Q: Which two proteins are under discussion?

The target, AtuA-related protein from bacteria, possibly one domain of it: MPKVMLKDVCHARSGDKGDTVNLGLLCYDPADYDWVKQHVTAEAVLKHFAPLAKGPARRFELPNLSAFNFLIEHALDGGVTKALMIDGHGKGYSACLLEMMIDCDVAPKGLASRGHPGQPTGEAA
The starting binder, a nanobody of 125 residues: QVQLVETGGGLVQAGGSLRLSCAASGRSFSDKVIAWFRQAPGTEREFVALITWLRRTDYADSVKGRFVISRDNDKNMAYLQMNSLKSEDTAIYYCGAPEFFDLPLIAQPEGYAYWGQGTQVTVSS

The predicted pose of the binder on its target:
Amino acid sequence: MPKVMLKDVCHARSGDKGDTVNLGLLCYDPADYDWVKQHVTAEAVLKHFAPLAKGPARRFELPNLSAFNFLIEHALDGGVTKALMIDGHGKGYSACLLEMMIDCDVAPKGLASRGHPGQPTGEAA
Amino acid sequence: QVQLVETGGGLVQAGGSLRLSCAASGRSFSDKVIAWFRQAPGTEREFVALITWLRRTDYADSVKGRFVISRDNDKNMAYLQMNSLKSEDTAIYYCGAPEFFDLPLIAQPEGYAYWGQGTQVTVSS
Repeated sequence: MPKVMLKDVCHARSGDKGDTVNLGLLCYDPADYDWVKQHVTAEAVLKHFAPLAKGPARRFELPNLSAFNFLIEHALDGGVTKALMIDGHGKGYSACLLEMMIDCDVAPKGLASRGHPGQPTGEAA
Repeated sequence: QVQLVETGGGLVQAGGSLRLSCAASGRSFSDKVIAWFRQAPGTEREFVALITWLRRTDYADSVKGRFVISRDNDKNMAYLQMNSLKSEDTAIYYCGAPEFFDLPLIAQPEGYAYWGQGTQVTVSS
């Protein structure tokens, strides 16, 4: 059973407005869009941020960009928590998201191509 | 903080082609979505095309197949190649960049914090 870290599949960015966090998630390989859609649900993201974020969380999808947004309400349990996650000495919300470990039956196709041990993929570039 | 400047507008006959350029200065361009919008007199600014920092693109239905957006991160430039131009394409064209990646607003002018001054495109029949 493969265990995949999200940082190996996606790039992420974050922002916040009040107590709500906005997380953008872009697949490095468009072939992995459906895999990410299946595994990286709003519920999974909210669980990953527990107990720091209380939710609710919503997911927006844009397949043409192989991309998602997550809006997580009540994501800041105080100024101290935000400072620890965002400043240059801690992790931002996007870095935290990218540390998510996913247990899956099948690894994402794009990761298998990029991460083939010791060998270049058949589709370089 | 990003400053954007559009160039390449002008008068062109229907069926012709034109290439718009968006030059960025200030902070890094290479990690932002860049989009083109356009506005005809008496209308609201409408989405034309966008390109992500991973070079994924999306287009308004009215220009799909005729317009191609691209970017050159080394030169801090984005381009809009406009082919098979129609009189309906007459407008002021603006490039824009958002502060945050926000999919619900990515095709809406409200999602963009930085704008150029615009460049006029006029398509004569």

What does the site look like?

A: The binder leans on a largely greasy patch of the target: L26, F60, L62, L65, A67 and F68, with polar or charged residues such as H11, R13, N22, N64 and N69 around it. In the binder, CDR2 supplies L50, T52, W53, L54 and R56, while CDR3 supplies F100, F101, L103 and P104. D31 in CDR1 forms a salt bridge with the target's R13. Numbers simply count along each chain. Structures and outcomes alike are computed; no assay stands behind any of them.

Q: The first round pairs T52→R in CDR2 with D102→E in CDR3. Does this leave the binder's affinity intact?

A: No, predicted affinity drops sharply, and the starting design remains the incumbent. T52 sits against the target's L26 and L65, while D102 only grazes N22 and N69. The variant has no reliable modelled pose, so its new contacts can't be read. A likely reason is that arginine brings bulk and charge to a greasy spot, though the round can't separate the two replacements.

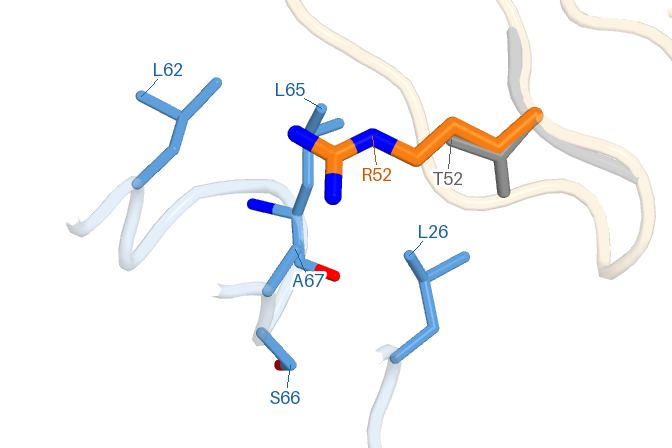
T52→R laid onto the earlier design's pose, with the old side chain gray, the new one orange and target residues L26, L62, L65, S66 and A67 blue. Only one of the repeated predictions is pictured each time, with dashes for its possible hydrogen bonds; the text counts only contacts that most of the models share.

Q: What happens to binding when the incumbent carries D31→Q in CDR1 and L54→Y in CDR2?

A: Binding probably deteriorates badly, so the incumbent stays. D31 pairs its negative charge with the target's R13, and L54 rests on L26 and Y28. Glutamine is neutral and can't keep that salt bridge; tyrosine is bulkier and more polar than leucine. Either change could plausibly hurt, but the model gives no dependable pose and the blame can't be divided.

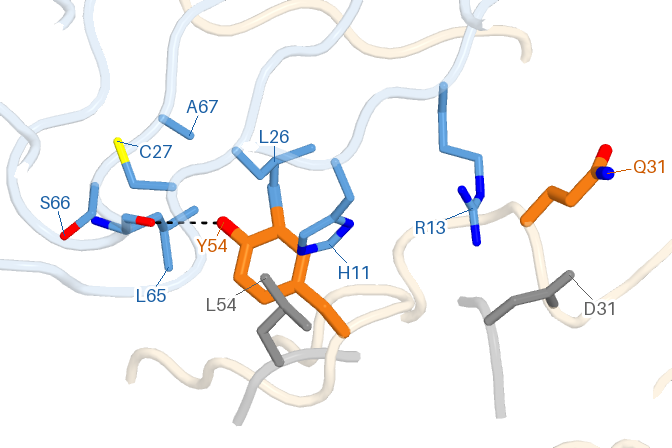
L54→Y and D31→Q near target residues H11, R13, L26, C27, L65, S66 and A67.

Q: Next come S28→T in CDR1 with R56→N and D58→N in CDR2. Is this trio likely to hurt the interaction?

A: No, the interaction is predicted to stay about the same, which isn't enough to displace the incumbent. R56 uses its side chain to hydrogen-bond to the backbone of the target's C27 and Y28, and it also lies on P30 and L65. N56 reaches only L65, bonding to its backbone. N58 now rests on L65, where D58 made only slight contact, and position 28 has no steady contact either way. Perhaps the gain at 58 offsets the loss at 56.

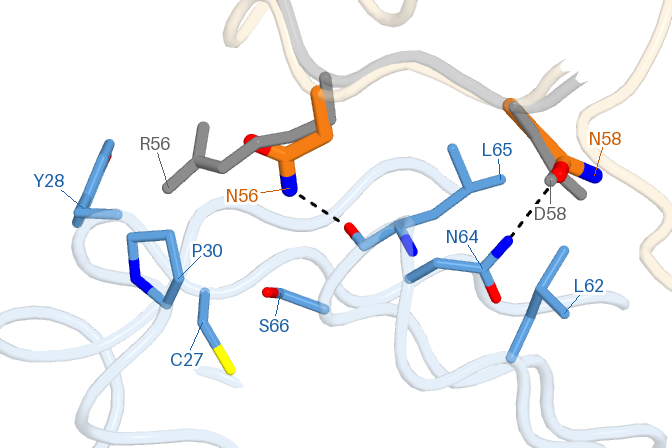
R56→N and D58→N near target residues C27, Y28, P30, L62, N64, L65 and S66.

Q: Does the variant with D31→P and F101→E represent an improvement in binding?

A: No, a large predicted regression; the incumbent is unchanged. F101, in CDR3, nestles against the target's G24, L26 and A67, and its backbone hydrogen-bonds to N69. Glutamate would put a negative charge among those mostly nonpolar neighbors, while proline removes the charge that D31 offers R13. Both are plausible harms, but no trustworthy pose shows which matters more.

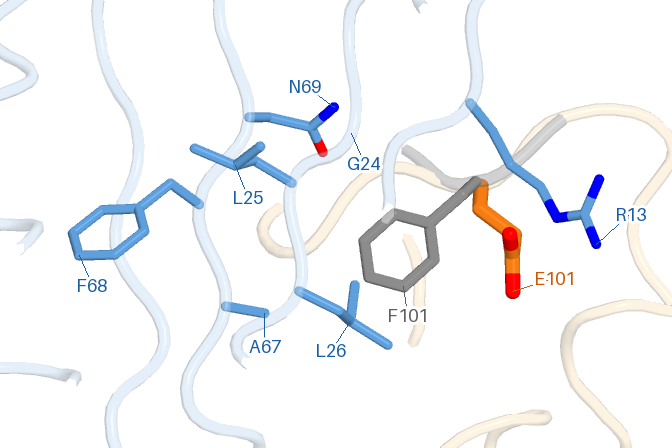
F101→E laid onto the earlier design's pose, near target residues R13, G24, L25, L26, A67, F68 and N69.

Q: Tell me whether R56→M, on its own, gains or loses affinity.

A: It gains affinity, by prediction, and becomes the new incumbent. M56 gives up the arginine's hydrogen bonds to the backbone of C27 and Y28 but still lies against the target's P30 and L65. Because this replacement is alone, the gain belongs to it. The likely reason is that an uncharged, nonpolar side chain suits those two nonpolar neighbors better.

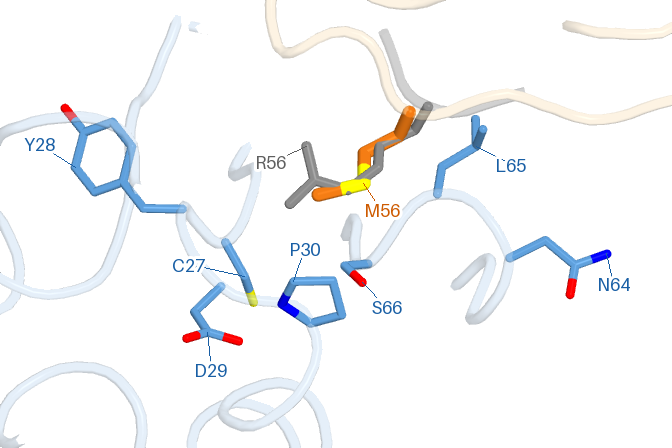
R56→M near target residues C27, Y28, D29, P30, N64, L65 and S66.

Q: With M56 in place, does L103→Y in CDR3 leave affinity intact?

A: No, predicted affinity drops, and the M56 design stays the incumbent. L103 touches the target's F60, E61, L62, A67, F68 and N69; Y103 keeps only F60, L62 and N69, along with the backbone hydrogen bond to N69. F100 gains N22 and F101 gains L62, apparently without making up the difference. Tyrosine's larger, more polar side chain may simply fit less well here.

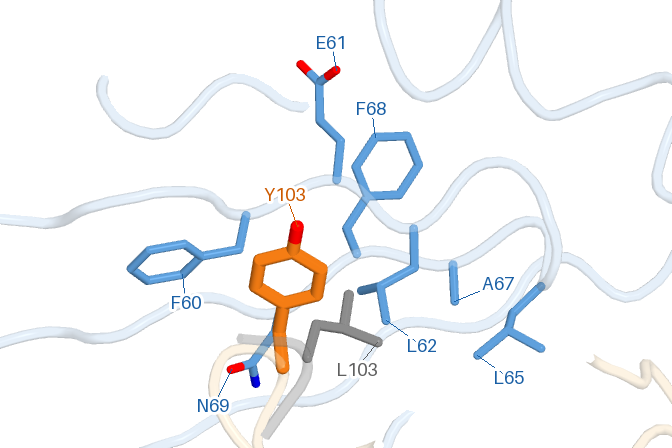
L103→Y near target residues F60, E61, L62, L65, A67, F68 and N69.

Q: What happens to binding if L103→Y comes with E99→D, also in CDR3?

A: Binding probably deteriorates severely, so the incumbent holds. Position 99 has no steady contact with the target before or after. Y103 now meets L26, L62, A67 and N69 but loses its backbone hydrogen bond to N69, and F101 loses A67. That missing bond may be part of the cost. The result is worse than for L103→Y alone, so E99→D seems unhelpful in this setting.

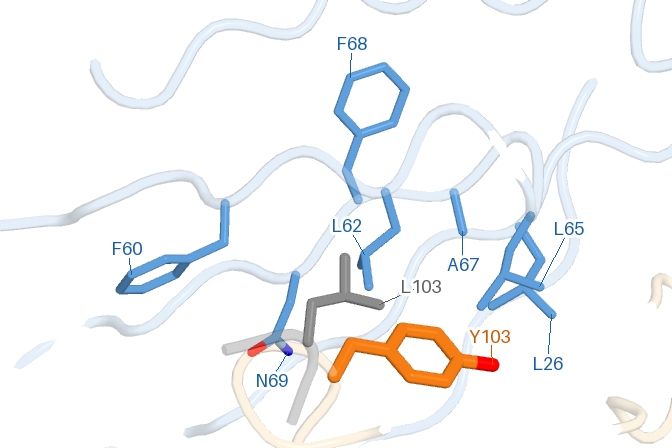
L103→Y, from the round that also carries E99→D, near target residues L26, F60, L62, L65, A67, F68 and N69.

Q: And if L103→Y is joined by P98→S instead, is the interaction likely to suffer?

A: No, it should actually improve, and this pair becomes the new incumbent. Y103 has the same target contacts as when it was tried alone, so they can't explain the change. The comparison instead points to S98 as helpful alongside Y103, although S98 has no steady contact itself. Elsewhere, E99 gains a backbone hydrogen bond to R13, F101 reaches L62 and D58 reaches L65. In exchange, D31 loses its salt bridge, T52 loses L65 and F100 loses G15. Serine is less rigid than proline, which may let the loop settle differently.

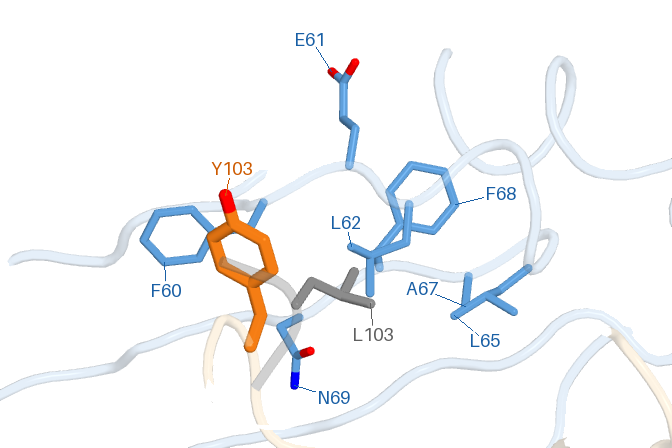
L103→Y, from the round that also carries P98→S, near target residues F60, E61, L62, L65, A67, F68 and N69.

Q: Does the variant with M56→L and Y103→L improve on that?

A: No, it is predicted to be a large regression, and the incumbent stays. M56 covers P30 and L65; Y103 covers F60, L62 and N69. Leucine is nonpolar too, so greasiness alone can't account for the fall. The model finds no dependable pose, and the contacts leave the cause open.

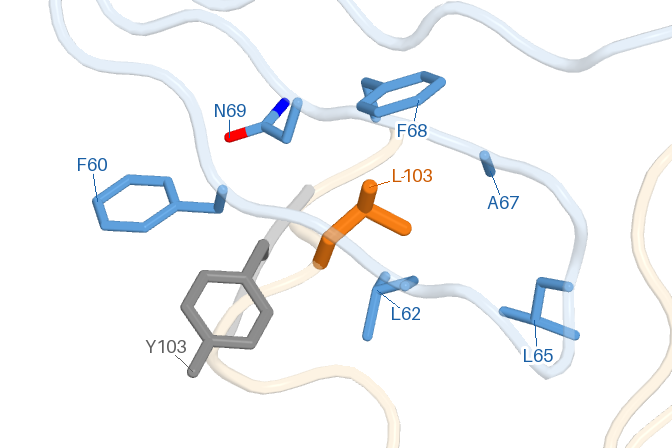
Y103→L near target residues F60, L62, L65, A67, F68 and N69.

Q: Now M56→K, S98→P and Y103→L together. Does this variant gain or lose affinity?

A: It loses a great deal of predicted affinity; the incumbent is kept. L103 recovers its broad contacts, including E61, A67 and F68, and D31 regains its salt bridge with R13. Against that, D58 loses a hydrogen bond to N64 and its packing against N64 and L65. K56 still lies on P30 and L65, where its positive charge may be unwelcome. More contacts at 103 clearly don't guarantee a better prediction.

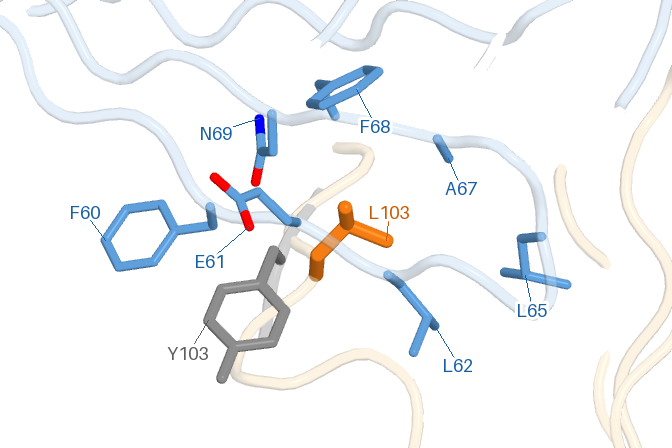
Y103→L, from the round that also carries M56→K and S98→P, near target residues F60, E61, L62, L65, A67, F68 and N69.

Q: Does combining L54→M with Y103→R leave affinity intact?

A: No, predicted affinity falls steeply, and the incumbent remains. L54 sits on the target's L26 and Y28. Methionine is a mild change there, whereas arginine brings a positive charge to a position that touches F60 and L62. The charge is the more obvious suspect, but without a reliable pose or separate tests it stays a suspicion.

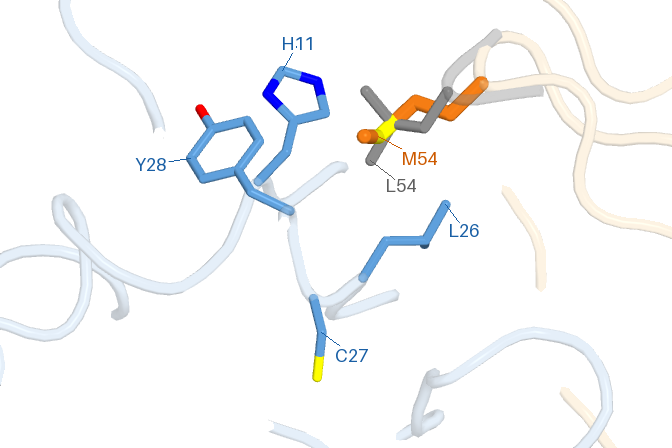
L54→M near target residues H11, L26, C27 and Y28.

Q: What happens to binding with T57→S in CDR2 and E99→D in CDR3?

A: Binding probably improves, and both replacements carry forward in a new incumbent. The contacts barely move: position 57 still only brushes N64 and L65, and the backbone at 99 still hydrogen-bonds to R13. They don't explain the gain, nor can it be assigned to one replacement. Aspartate at 99 does keep the negative charge near a positively charged target residue.

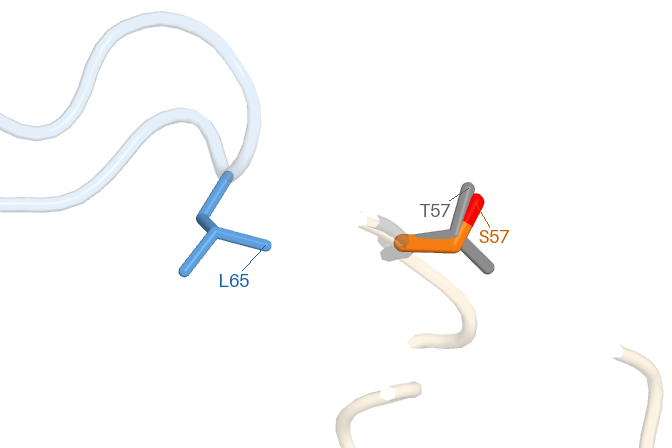
T57→S near target residue L65.

Q: Is T52→Y, by itself, likely to hurt the interaction?

A: Yes, it is likely to hurt it badly, so the incumbent stands. T52 rests on the target's L26. Tyrosine is far larger, and the likeliest reading is that this part of the interface has no room for it. No dependable pose confirms that, but here the loss does belong to a single replacement.

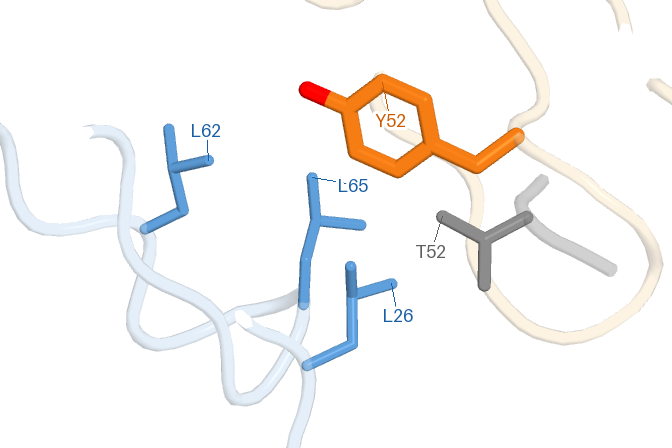
T52→Y near target residues L26, L62 and L65.

Q: Does the variant with D31→G, F100→S and P104→M represent an improvement?

A: Yes, a predicted improvement, and all three enter the new incumbent. The D31 side chain had already lost its salt bridge; what remained was a backbone hydrogen bond to R13, which G31 preserves. F100 and S100 touch the target only lightly, and position 104 has no steady contact before or after. T52 regains L65. Losing a side chain at 31 may therefore cost little, but the gain belongs to the trio.

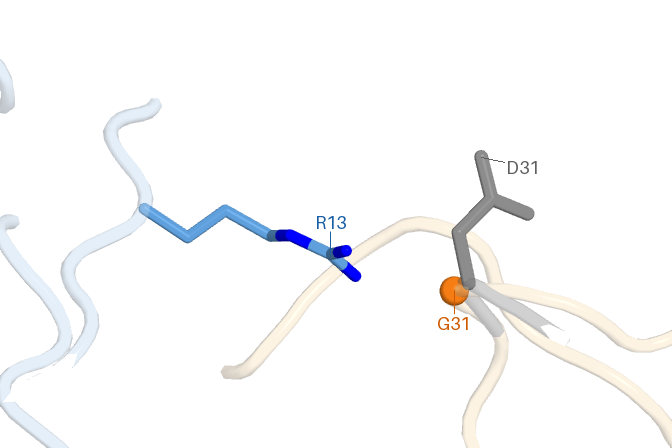
D31→G near target residue R13.

Q: Do F101→G and D102→S, neighbors in CDR3, gain or lose affinity together?

A: They lose it, by a wide margin in the prediction, and the incumbent is retained. F101 fills space against the target's L26, L62, L65 and A67, with its backbone bonded to N69, while D102 hydrogen-bonds to N22. Glycine has no side chain to cover those nonpolar residues, a probable cause. The share due to serine is unknown, and the pose is unreliable.

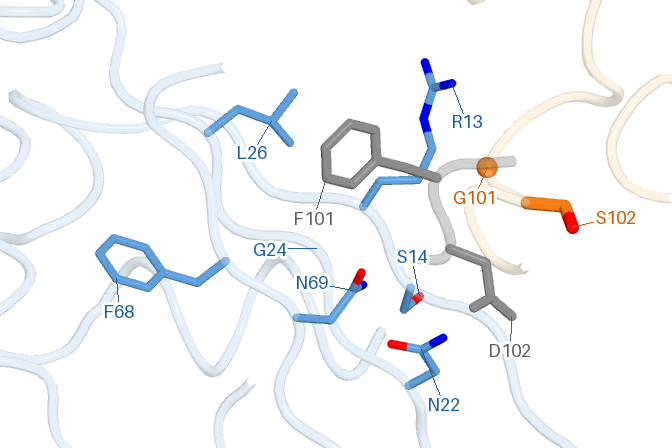
F101→G and D102→S laid onto the earlier design's pose, near target residues R13, S14, N22, G24, L26, F68 and N69.

Q: Does a CDR2 trio, L54→P, R55→T and M56→L, leave affinity intact?

A: No, predicted affinity drops sharply, and the incumbent is unchanged. L54 meets L26 and Y28, M56 meets P30 and L65, and R55 has no steady contact. Proline is rigid and may disturb the loop that holds these side chains, but the model offers no dependable pose and the three effects can't be separated.

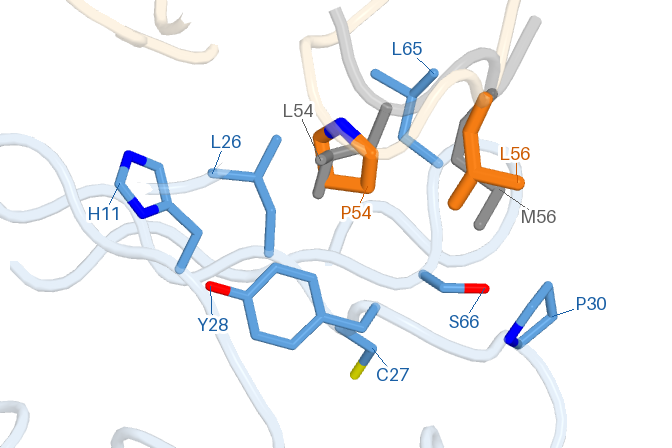
M56→L and L54→P near target residues H11, L26, C27, Y28, P30, L65 and S66.

Q: Which design stands as the overall best?

A: The incumbent from the round with G31, S100 and M104, which also carries M56, S57, S98, D99 and Y103. It is predicted to bind far better than the starting design, with a confident modelled interface.

Its sequence: QVQLVETGGGLVQAGGSLRLSCAASGRSFSGKVIAWFRQAPGTEREFVALITWLRMSDYADSVKGRFVISRDNDKNMAYLQMNSLKSEDTAIYYCGASDSFDYMLIAQPEGYAYWGQGTQVTVSS

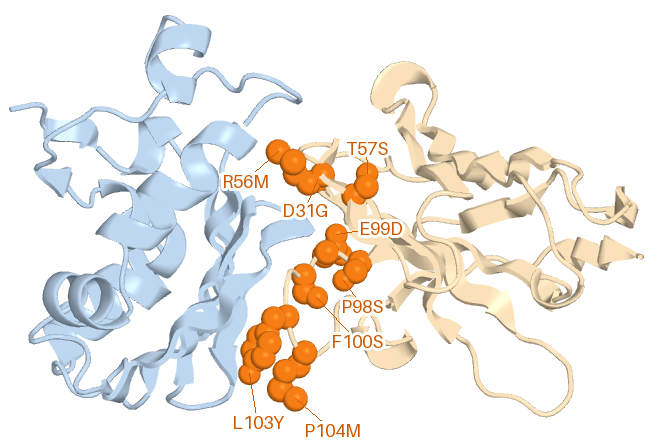
The whole complex, target pale blue and binder pale orange, with side chains that differ from the start as orange spheres.

Q: So what does this target want from a binder?

A: The predictions favor a nonpolar core with small, well-placed polar contacts around it. F101 is central: it covers L26, L62, L65 and A67, and both rounds that replace it, with glutamate or glycine, fall sharply, though always with a partner change. L54 belongs on L26 and Y28; tyrosine, methionine and proline all appear in losing combinations. Position 52 calls for something small like threonine, since tyrosine alone is costly and arginine fails in company.

At 56, facing P30 and L65, methionine beats arginine in a clean comparison. Lysine and leucine appear only in losing combinations, so avoid them with less certainty. Position 103 depends on its surroundings: tyrosine does worse than leucine beside P98 but does well with S98, so treat 98 and 103 as a pair.

Around the edge, keep the backbone hydrogen bonds from 31 and 99 to R13 and from 101 and 103 to N69. A charged side chain at 31 looks dispensable in the best design. D102 with N22 and D58 with N64 are worth keeping, though neither is tested alone. L50 on L65, and W53 on H11, R13 and L26, are never varied, so their importance is inferred from contacts only. Above all, avoid bulk at 52 and be wary of charge against the greasy patch.